Mutating an antibody against a Pseudomonas DUF2513 protein

The surface our antibody came to cover was a patch of helices and loops, with a little strand, on a DUF2513 domain-containing protein from Pseudomonas. It mixed acidic, polar and hydrophobic side chains.

The target sequence was: MRRDLKLVNHLLRLIQDHADYQGIYLINLTDMWEGSSDSSSGPLAYDQLVYLVNRCEEAGFLSVAAGNLIQLTWQGHDYLDAQDGK

The starting antibody Fv was: VH: EVQLVESGGGLVQPGRSLRLSCAASGFTFSRYSMHWVRQAPGKGLEWVSGISLRGTNTGYADSVKGRFTISRDNAKNSLYLQMNSLRAEDTALYYCAKANLSTGRTILGLDVWGQGTMVTVSS VL: DIQMTQSPSSVSASVGDRVTITCRATQGFDGNVAWYQQKPGKAPKLLIYATDNLESGVPSRFSGSGSGTDFTLTISSLQPEDFATYYCQQRDHFTYTFGGGTKVEIK

The predicted pose of the binder on its target:
Amino acid sequence: MRRDLKLVNHLLRLIQDHADYQGIYLINLTDMWEGSSDSSSGPLAYDQLVYLVNRCEEAGFLSVAAGNLIQLTWQGHDYLDAQDGK
Amino acid sequence: EVQLVESGGGLVQPGRSLRLSCAASGFTFSRYSMHWVRQAPGKGLEWVSGISLRGTNTGYADSVKGRFTISRDNAKNSLYLQMNSLRAEDTALYYCAKANLSTGRTILGLDVWGQGTMVTVSS
Amino acid sequence: DIQMTQSPSSVSASVGDRVTITCRATQGFDGNVAWYQQKPGKAPKLLIYATDNLESGVPSRFSGSGSGTDFTLTISSLQPEDFATYYCQQRDHFTYTFGGGTKVEIK
Repeated sequence: MRRDLKLVNHLLRLIQDHADYQGIYLINLTDMWEGSSDSSSGPLAYDQLVYLVNRCEEAGFLSVAAGNLIQLTWQGHDYLDAQDGK
Repeated sequence: EVQLVESGGGLVQPGRSLRLSCAASGFTFSRYSMHWVRQAPGKGLEWVSGISLRGTNTGYADSVKGRFTISRDNAKNSLYLQMNSLRAEDTALYYCAKANLSTGRTILGLDVWGQGTMVTVSS
Repeated sequence: DIQMTQSPSSVSASVGDRVTITCRATQGFDGNVAWYQQKPGKAPKLLIYATDNLESGVPSRFSGSGSGTDFTLTISSLQPEDFATYYCQQRDHFTYTFGGGTKVEIK
């Protein structure tokens, strides 16, 4: 598996848009990804999603709590803001 | 108006195959994960298999893994279960069920069920 | 596989009684459960999703609670139409697991 920044950006954006104040469960992200209109990303296998989540946690963009509860970190927000060109 | 209608059940000999179908109506089928749940006569509910919105992810109970294959055709609003190498313990009423949409910390419930199709596996 | 232990397996109760049903998961998962009611010859009906959210059209006498591995369905004042079998269910990854069921019977 390889790190794809286009997929990373899409993942972080889905978390930003769909997590509540305590986060989003990993399994719910699978459904959000498949419901997304981003056809260039295509369907994402669960193992690929886990890989991206783990890499984003290593980068400090996500925190992952017990039960695979995921939140976007301050650094993750900053990353997305930089992608928006500001 | 939301309906799920199962078909394809019947009496079969052990080792044979059946294909179950579930026709969906009254909702946007491609937006929801779909599931098969079975219930042996006089017994509890057993989840059999599930499939994600576009079919990228599937899950199977250990008791059917390698023998059953779940699939969906979103253009036909249809869910399928291919059941191979059937055994007597597969005898059950098979329900088709629709999950709710999940976000945040909401866990999906199976909010719409069909009436089931009976599969009987006996000599 | 995740196992769910549902107790009791049956309850004898009278109309107006408070009934409590419990489920315990044997290992970690998404931290939530759903609850279903099933009457003989009928498909199951979703009562509660995400531990404590009532499905539309479900009477407020039904409530859910719990966290971690321990979850409870409560019927605050049992009605004649509540005599049924109740199932809990959890999700872990793409796997669903039902509890063994609790039959609520007339005393």

Every structure and every change in binding was computed, and none was measured. H: and L: mark the antibody's heavy and light chains, unprefixed residues belong to the target, and numbering runs sequentially along each chain.

We began with H:L53R in CDR-H2 and H:G104Y in CDR-H3. The starting design had no reliable pose, so the old residues' contacts were unknown. Set against it, this variant was a weaker predicted binder. It found no settled pose either, leaving the loss unexplained, and was dropped.

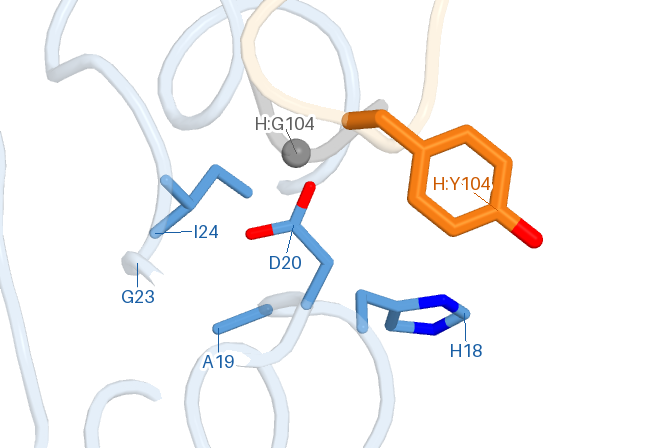
H:G104Y is shown near H18, D20 and G23, with the old side chain gray, the new one orange and target residues blue. Each close-up shows one of several predicted models, with close polar atoms joined by dashes; the description keeps to bonds found in a majority of the models.

Next, H:R54S and H:R105S replaced an arginine in each of those loops, again with no known contacts. With these mutations, the antibody was predicted to bind better, and both were kept. A clear pose emerged: H:S54 hydrogen-bonded to E34 and touched P43, while H:S105 bonded to D20 and the G23 backbone and rested on Y25. Small hydroxyl side chains may have let the loops approach the acids closely, though either mutation could have been responsible.

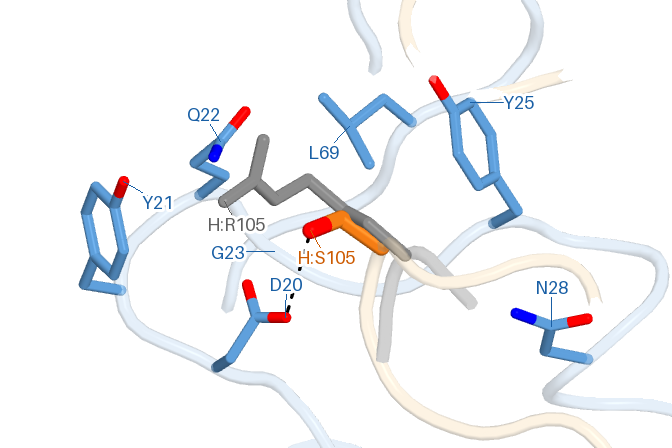
H:R105S is shown with D20, G23 and Y25.

Then came H:S105T, at that same serine, with L:D30K in CDR-L1, where the aspartate had a backbone hydrogen bond to Y25. The predicted effect on binding was favorable, and both went forward. Threonine retained the D20 bonds and packed against D20, Q22 and Y25, but lost the G23 bond. The lysine only grazed Y25, and L:F29 left G67. Extra packing or a more positive charge facing an acidic target may have helped.

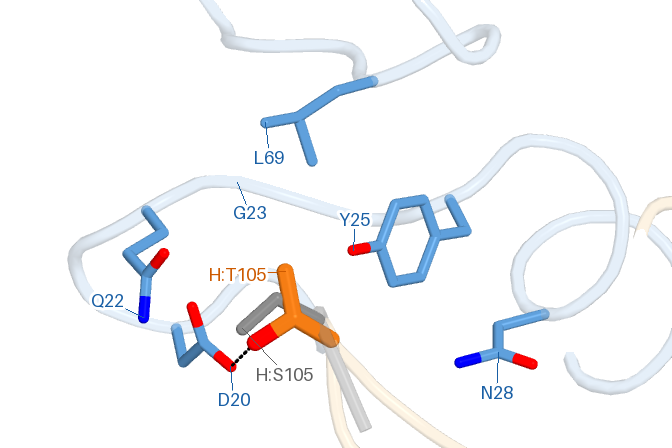
H:S105T is shown with D20, Q22 and Y25.

H:L53Y and H:G104D followed. The leucine lay against E34 and made a backbone bond to it, while the glycine's backbone bonded to H18, Y25 and N28. Set against the best design so far, this variant was a far weaker predicted binder and was discarded. No reliable pose remained. A glycine held so close plausibly left no room for a side chain, although the tyrosine could also have interfered.

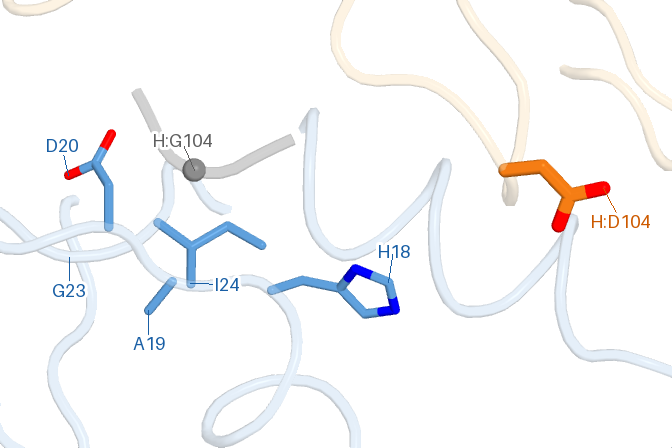
H:G104D is laid onto the earlier design's pose, near H18, D20 and G23.

H:G104A added just a methyl to that glycine, while H:I107L reshaped a side chain resting on Y25. With both made, the antibody was expected to bind far worse, so neither stayed. The pose became uncertain, suggesting that at least one site demanded a precise shape.

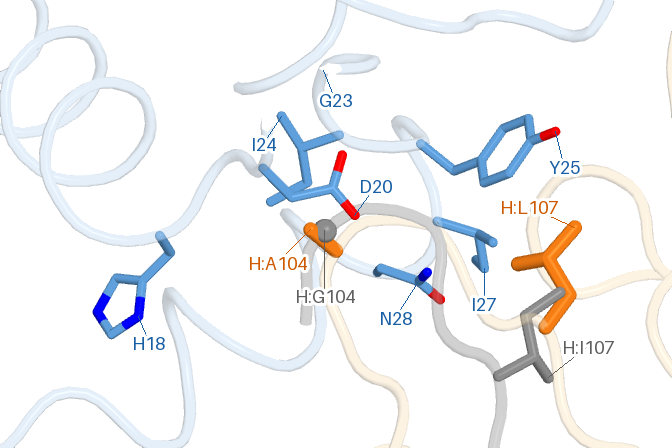
H:G104A and H:I107L are shown with H18, Y25 and N28.

H:I107P changed the same Y25 contact, alongside H:T103D, where threonine touched M32 and made a backbone bond to N28. The computed effect was strongly detrimental, and the pair was dropped. No dependable pose was found. Proline may have distorted the loop, or the target's acids may have repelled the aspartate.

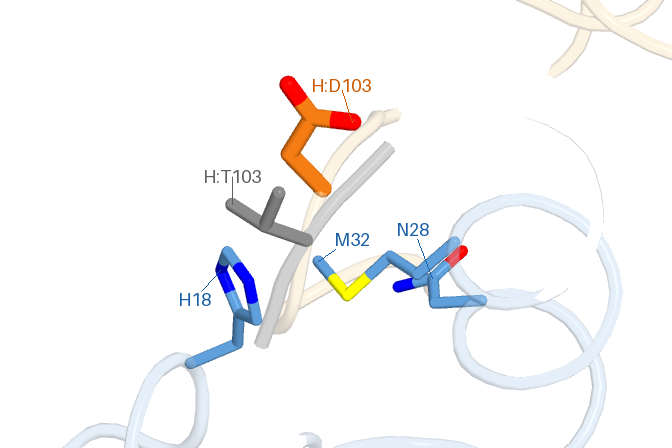
H:T103D is shown with H18, N28 and M32.

H:T105Y replaced the threonine bonded to D20, and L:G31M replaced a glycine that brushed Y25. Compared with the best design so far, this variant was a much weaker predicted binder and was set aside. It had no settled pose, perhaps because an aromatic ring could not fit among D20, Q22 and Y25, though the methionine was not tested separately.

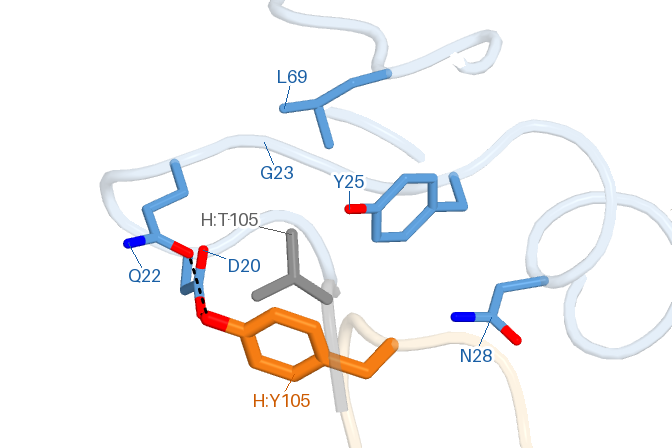
H:T105Y is shown with D20, Q22 and Y25.

Next were H:T56L and H:S102G. The threonine touched A45, while the serine lay against N28 and made a backbone bond to D31. With these mutations, the antibody was predicted to bind better, and both were kept. Leucine spread across P43, L44 and A45. Glycine only skimmed N28 and M32, and both H:L101 and H:T103 lost their packing against M32. Broader hydrophobic contact may have outweighed those losses, or glycine may have eased strain in the loop.

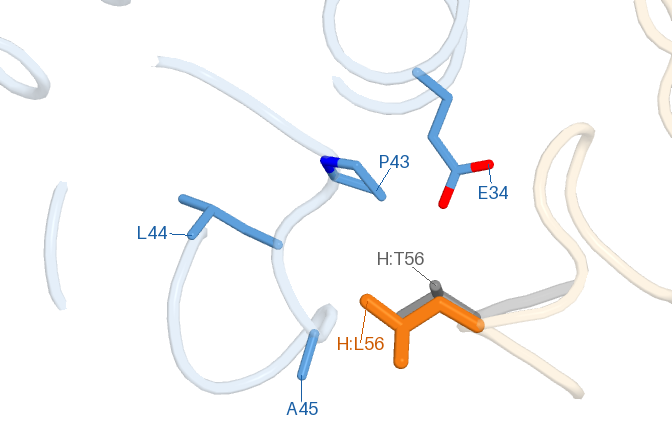
H:T56L is shown with P43, L44 and A45.

H:G102R then replaced that lightly engaged glycine, while H:S54T enlarged the serine contacting E34 and P43. The predicted effect was severely detrimental, and neither was retained. With no reliable pose, crowding by the long arginine or the branched threonine was only a guess.

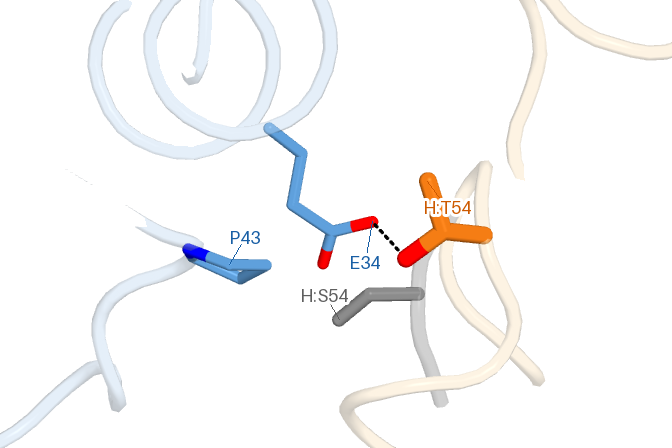
H:S54T is shown with E34 and P43.

H:S52L, alone, replaced a CDR-H2 serine hydrogen-bonded to E34. Set against the best design so far, this variant was a roughly equivalent predicted binder, so serine stayed. Leucine packed against T30 and E34, and L:F29 gained contact with Y25, apparently offsetting the lost bond.

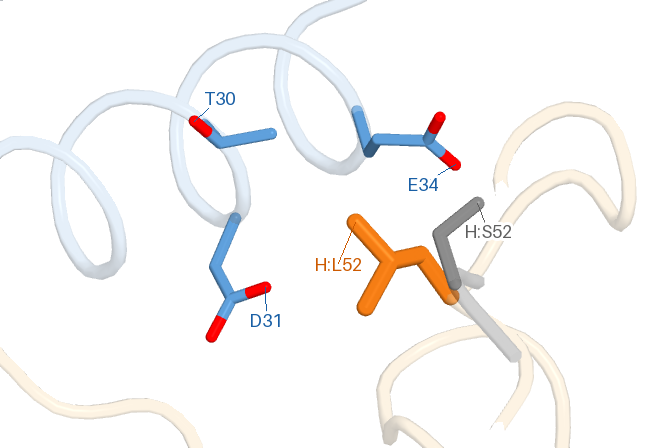
H:S52L is shown with T30, D31 and E34.

H:R31Q changed a CDR-H1 residue with no lasting target contact, and H:S54R replaced the serine beside E34 and P43. With both made, the antibody was expected to bind about equally well, and neither was adopted. Glutamine also made no steady contact, while arginine bonded to the E34 backbone. H:G55 and H:L56 gained backbone bonds to E34 as H:L53 lost its own, and H:L56 traded L44 and A45 for E34. The loop seemed able to accommodate arginine by rearranging its contacts.

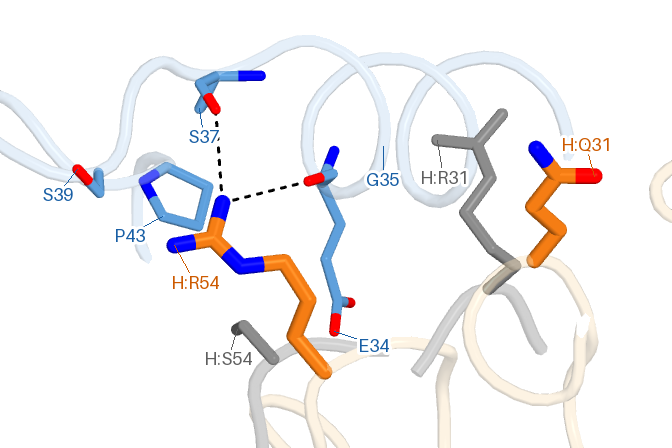
H:S54R and H:R31Q are shown with E34, G35 and P43.

H:T105R came with L:H93D in CDR-L3. The threonine bonded to D20 and touched Q22, G23 and Y25, while the histidine touched L26 and Y46 and bonded to the latter. The predicted effect was detrimental, and both were dropped. Arginine formed a salt bridge with D20, bonded to Q22 and reached L69, but the earlier D20 hydrogen bonds disappeared, as did one from H:T103 to H18. Aspartate held Y46 but lost L26. The salt bridge apparently could not repay the combined losses.

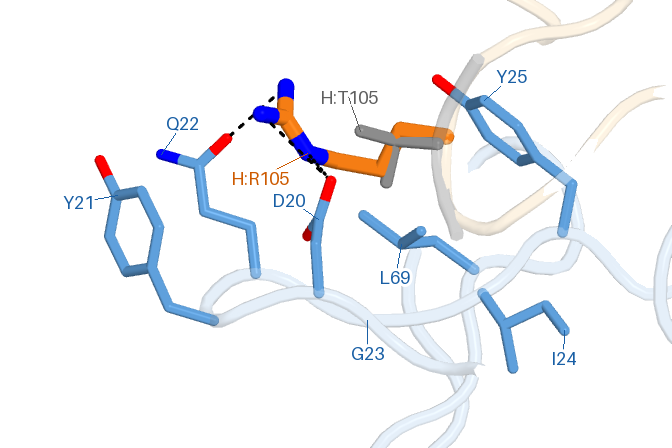
H:T105R is shown with D20, Q22, Y25 and L69.

H:T105S shortened the same D20-bound threonine, and L:G31N replaced a glycine by then lacking steady contact. Against the best design so far, this variant was a stronger predicted binder and took its place. Serine kept the D20 bonds and restored the G23 backbone bond, while asparagine grazed Q22. H:T103 exchanged its H18 bond for packing against M32, and L:F29 reached A66. The loops may have seated better, but neither mutation could be credited alone.

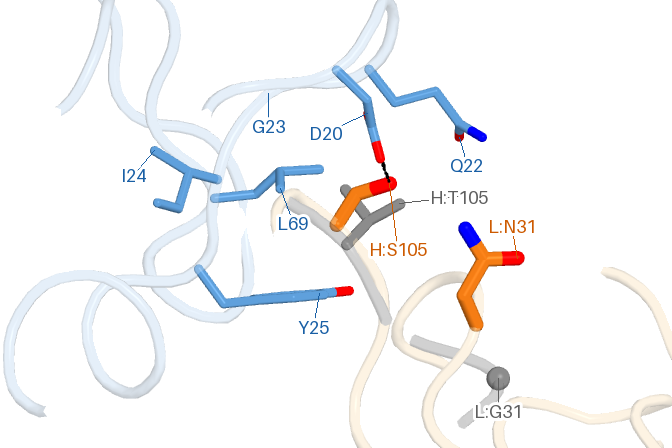
H:T105S and L:G31N are shown with D20, Q22 and G23.

H:S105N then changed only that serine, with its bonds to D20 and G23. With this mutation, the antibody was predicted to bind far worse, so serine remained. Asparagine touched D20 and Y25 and bonded to Q22, but no longer bonded to D20 or G23. H:T103 lost its N28 bond and L:H93 left L26, although L:F94 reached Y46. The larger amide probably disrupted a close-fitting hydrogen-bond network.

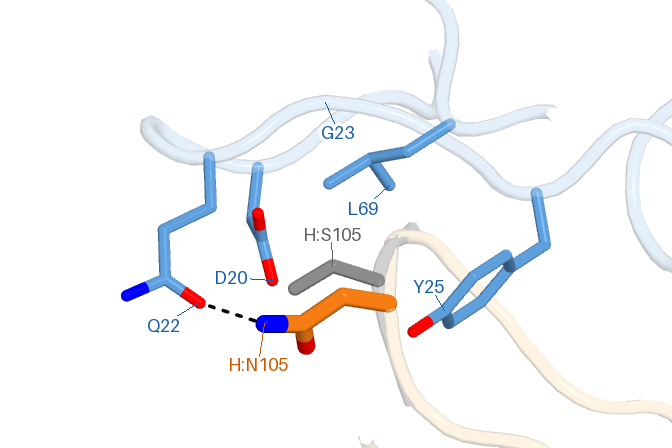
H:S105N is shown with D20, Q22, G23 and Y25.

L:H93W enlarged the histidine, which then lay against L26, I27 and Y46. The computed effect on binding was favorable, and it was kept. Tryptophan retained those partners and added T30. Its broader ring likely covered this largely hydrophobic patch better, even as H:S54, H:N57 and H:T103 lost packing against P43, Y46 and M32, respectively.

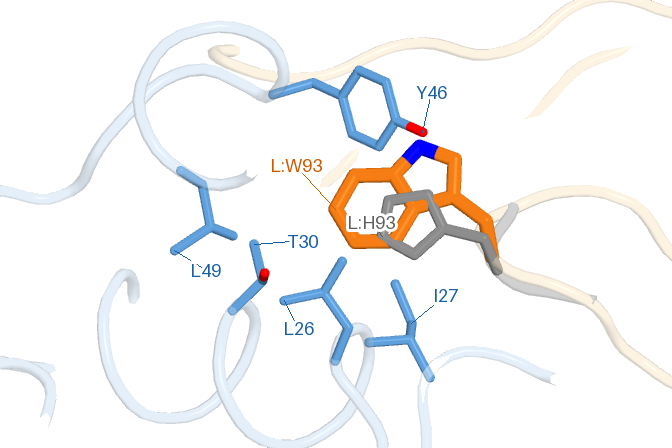
L:H93W is shown with L26, I27, T30 and Y46.

H:T103K replaced a threonine whose backbone bonded to N28. Set against the best design so far, this variant was an approximately equivalent predicted binder, and threonine stayed. Lysine lost the bond and only brushed D20 and N28. Perhaps that bond mattered little, or attraction to D20 compensated.

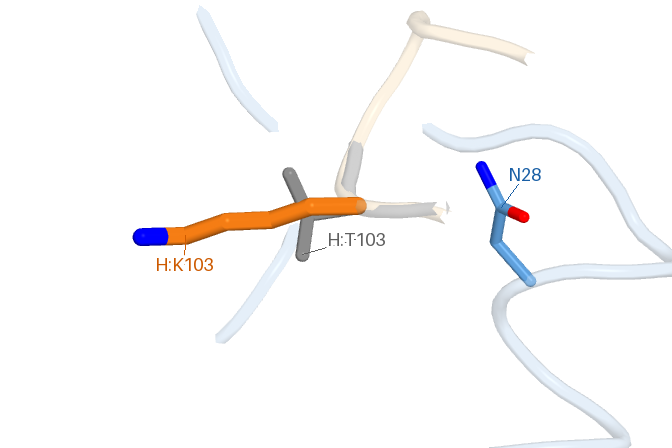
H:T103K is shown beside N28.

The best design overall carried H:R54S, H:T56L, H:S102G, H:R105S, L:D30K, L:G31N and L:H93W. It had a well-defined modelled interface and was predicted to bind far better than the start.

Its sequence was: VH: EVQLVESGGGLVQPGRSLRLSCAASGFTFSRYSMHWVRQAPGKGLEWVSGISLSGLNTGYADSVKGRFTISRDNAKNSLYLQMNSLRAEDTALYYCAKANLGTGSTILGLDVWGQGTMVTVSS VL: DIQMTQSPSSVSASVGDRVTITCRATQGFKNNVAWYQQKPGKAPKLLIYATDNLESGVPSRFSGSGSGTDFTLTISSLQPEDFATYYCQQRDWFTYTFGGGTKVEIK

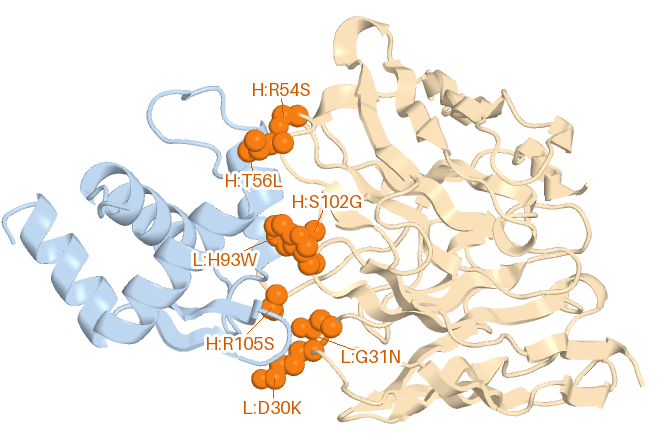
The final complex is shown with the target pale blue, the antibody pale orange and side chains differing from the start as orange spheres.

So what did this target want? The predictions favored a close-fitting CDR-H3, with a small hydroxyl residue at H:105 bonding to D20, the H:G104 backbone meeting Y25 and N28, and H:I107 against Y25. They favored CDR-H2 hydrogen bonds around E34, with some latitude at H:52 and H:54. For packing, they favored tryptophan at L:93 over L26, I27, T30 and Y46, and probably leucine at H:56 across P43 to A45.

The clearest thing to avoid was asparagine at H:105. The predictions also disfavored bulkier residues there, any side chain at H:104, and replacements for H:L53 or H:I107, although those warnings all came from paired mutations.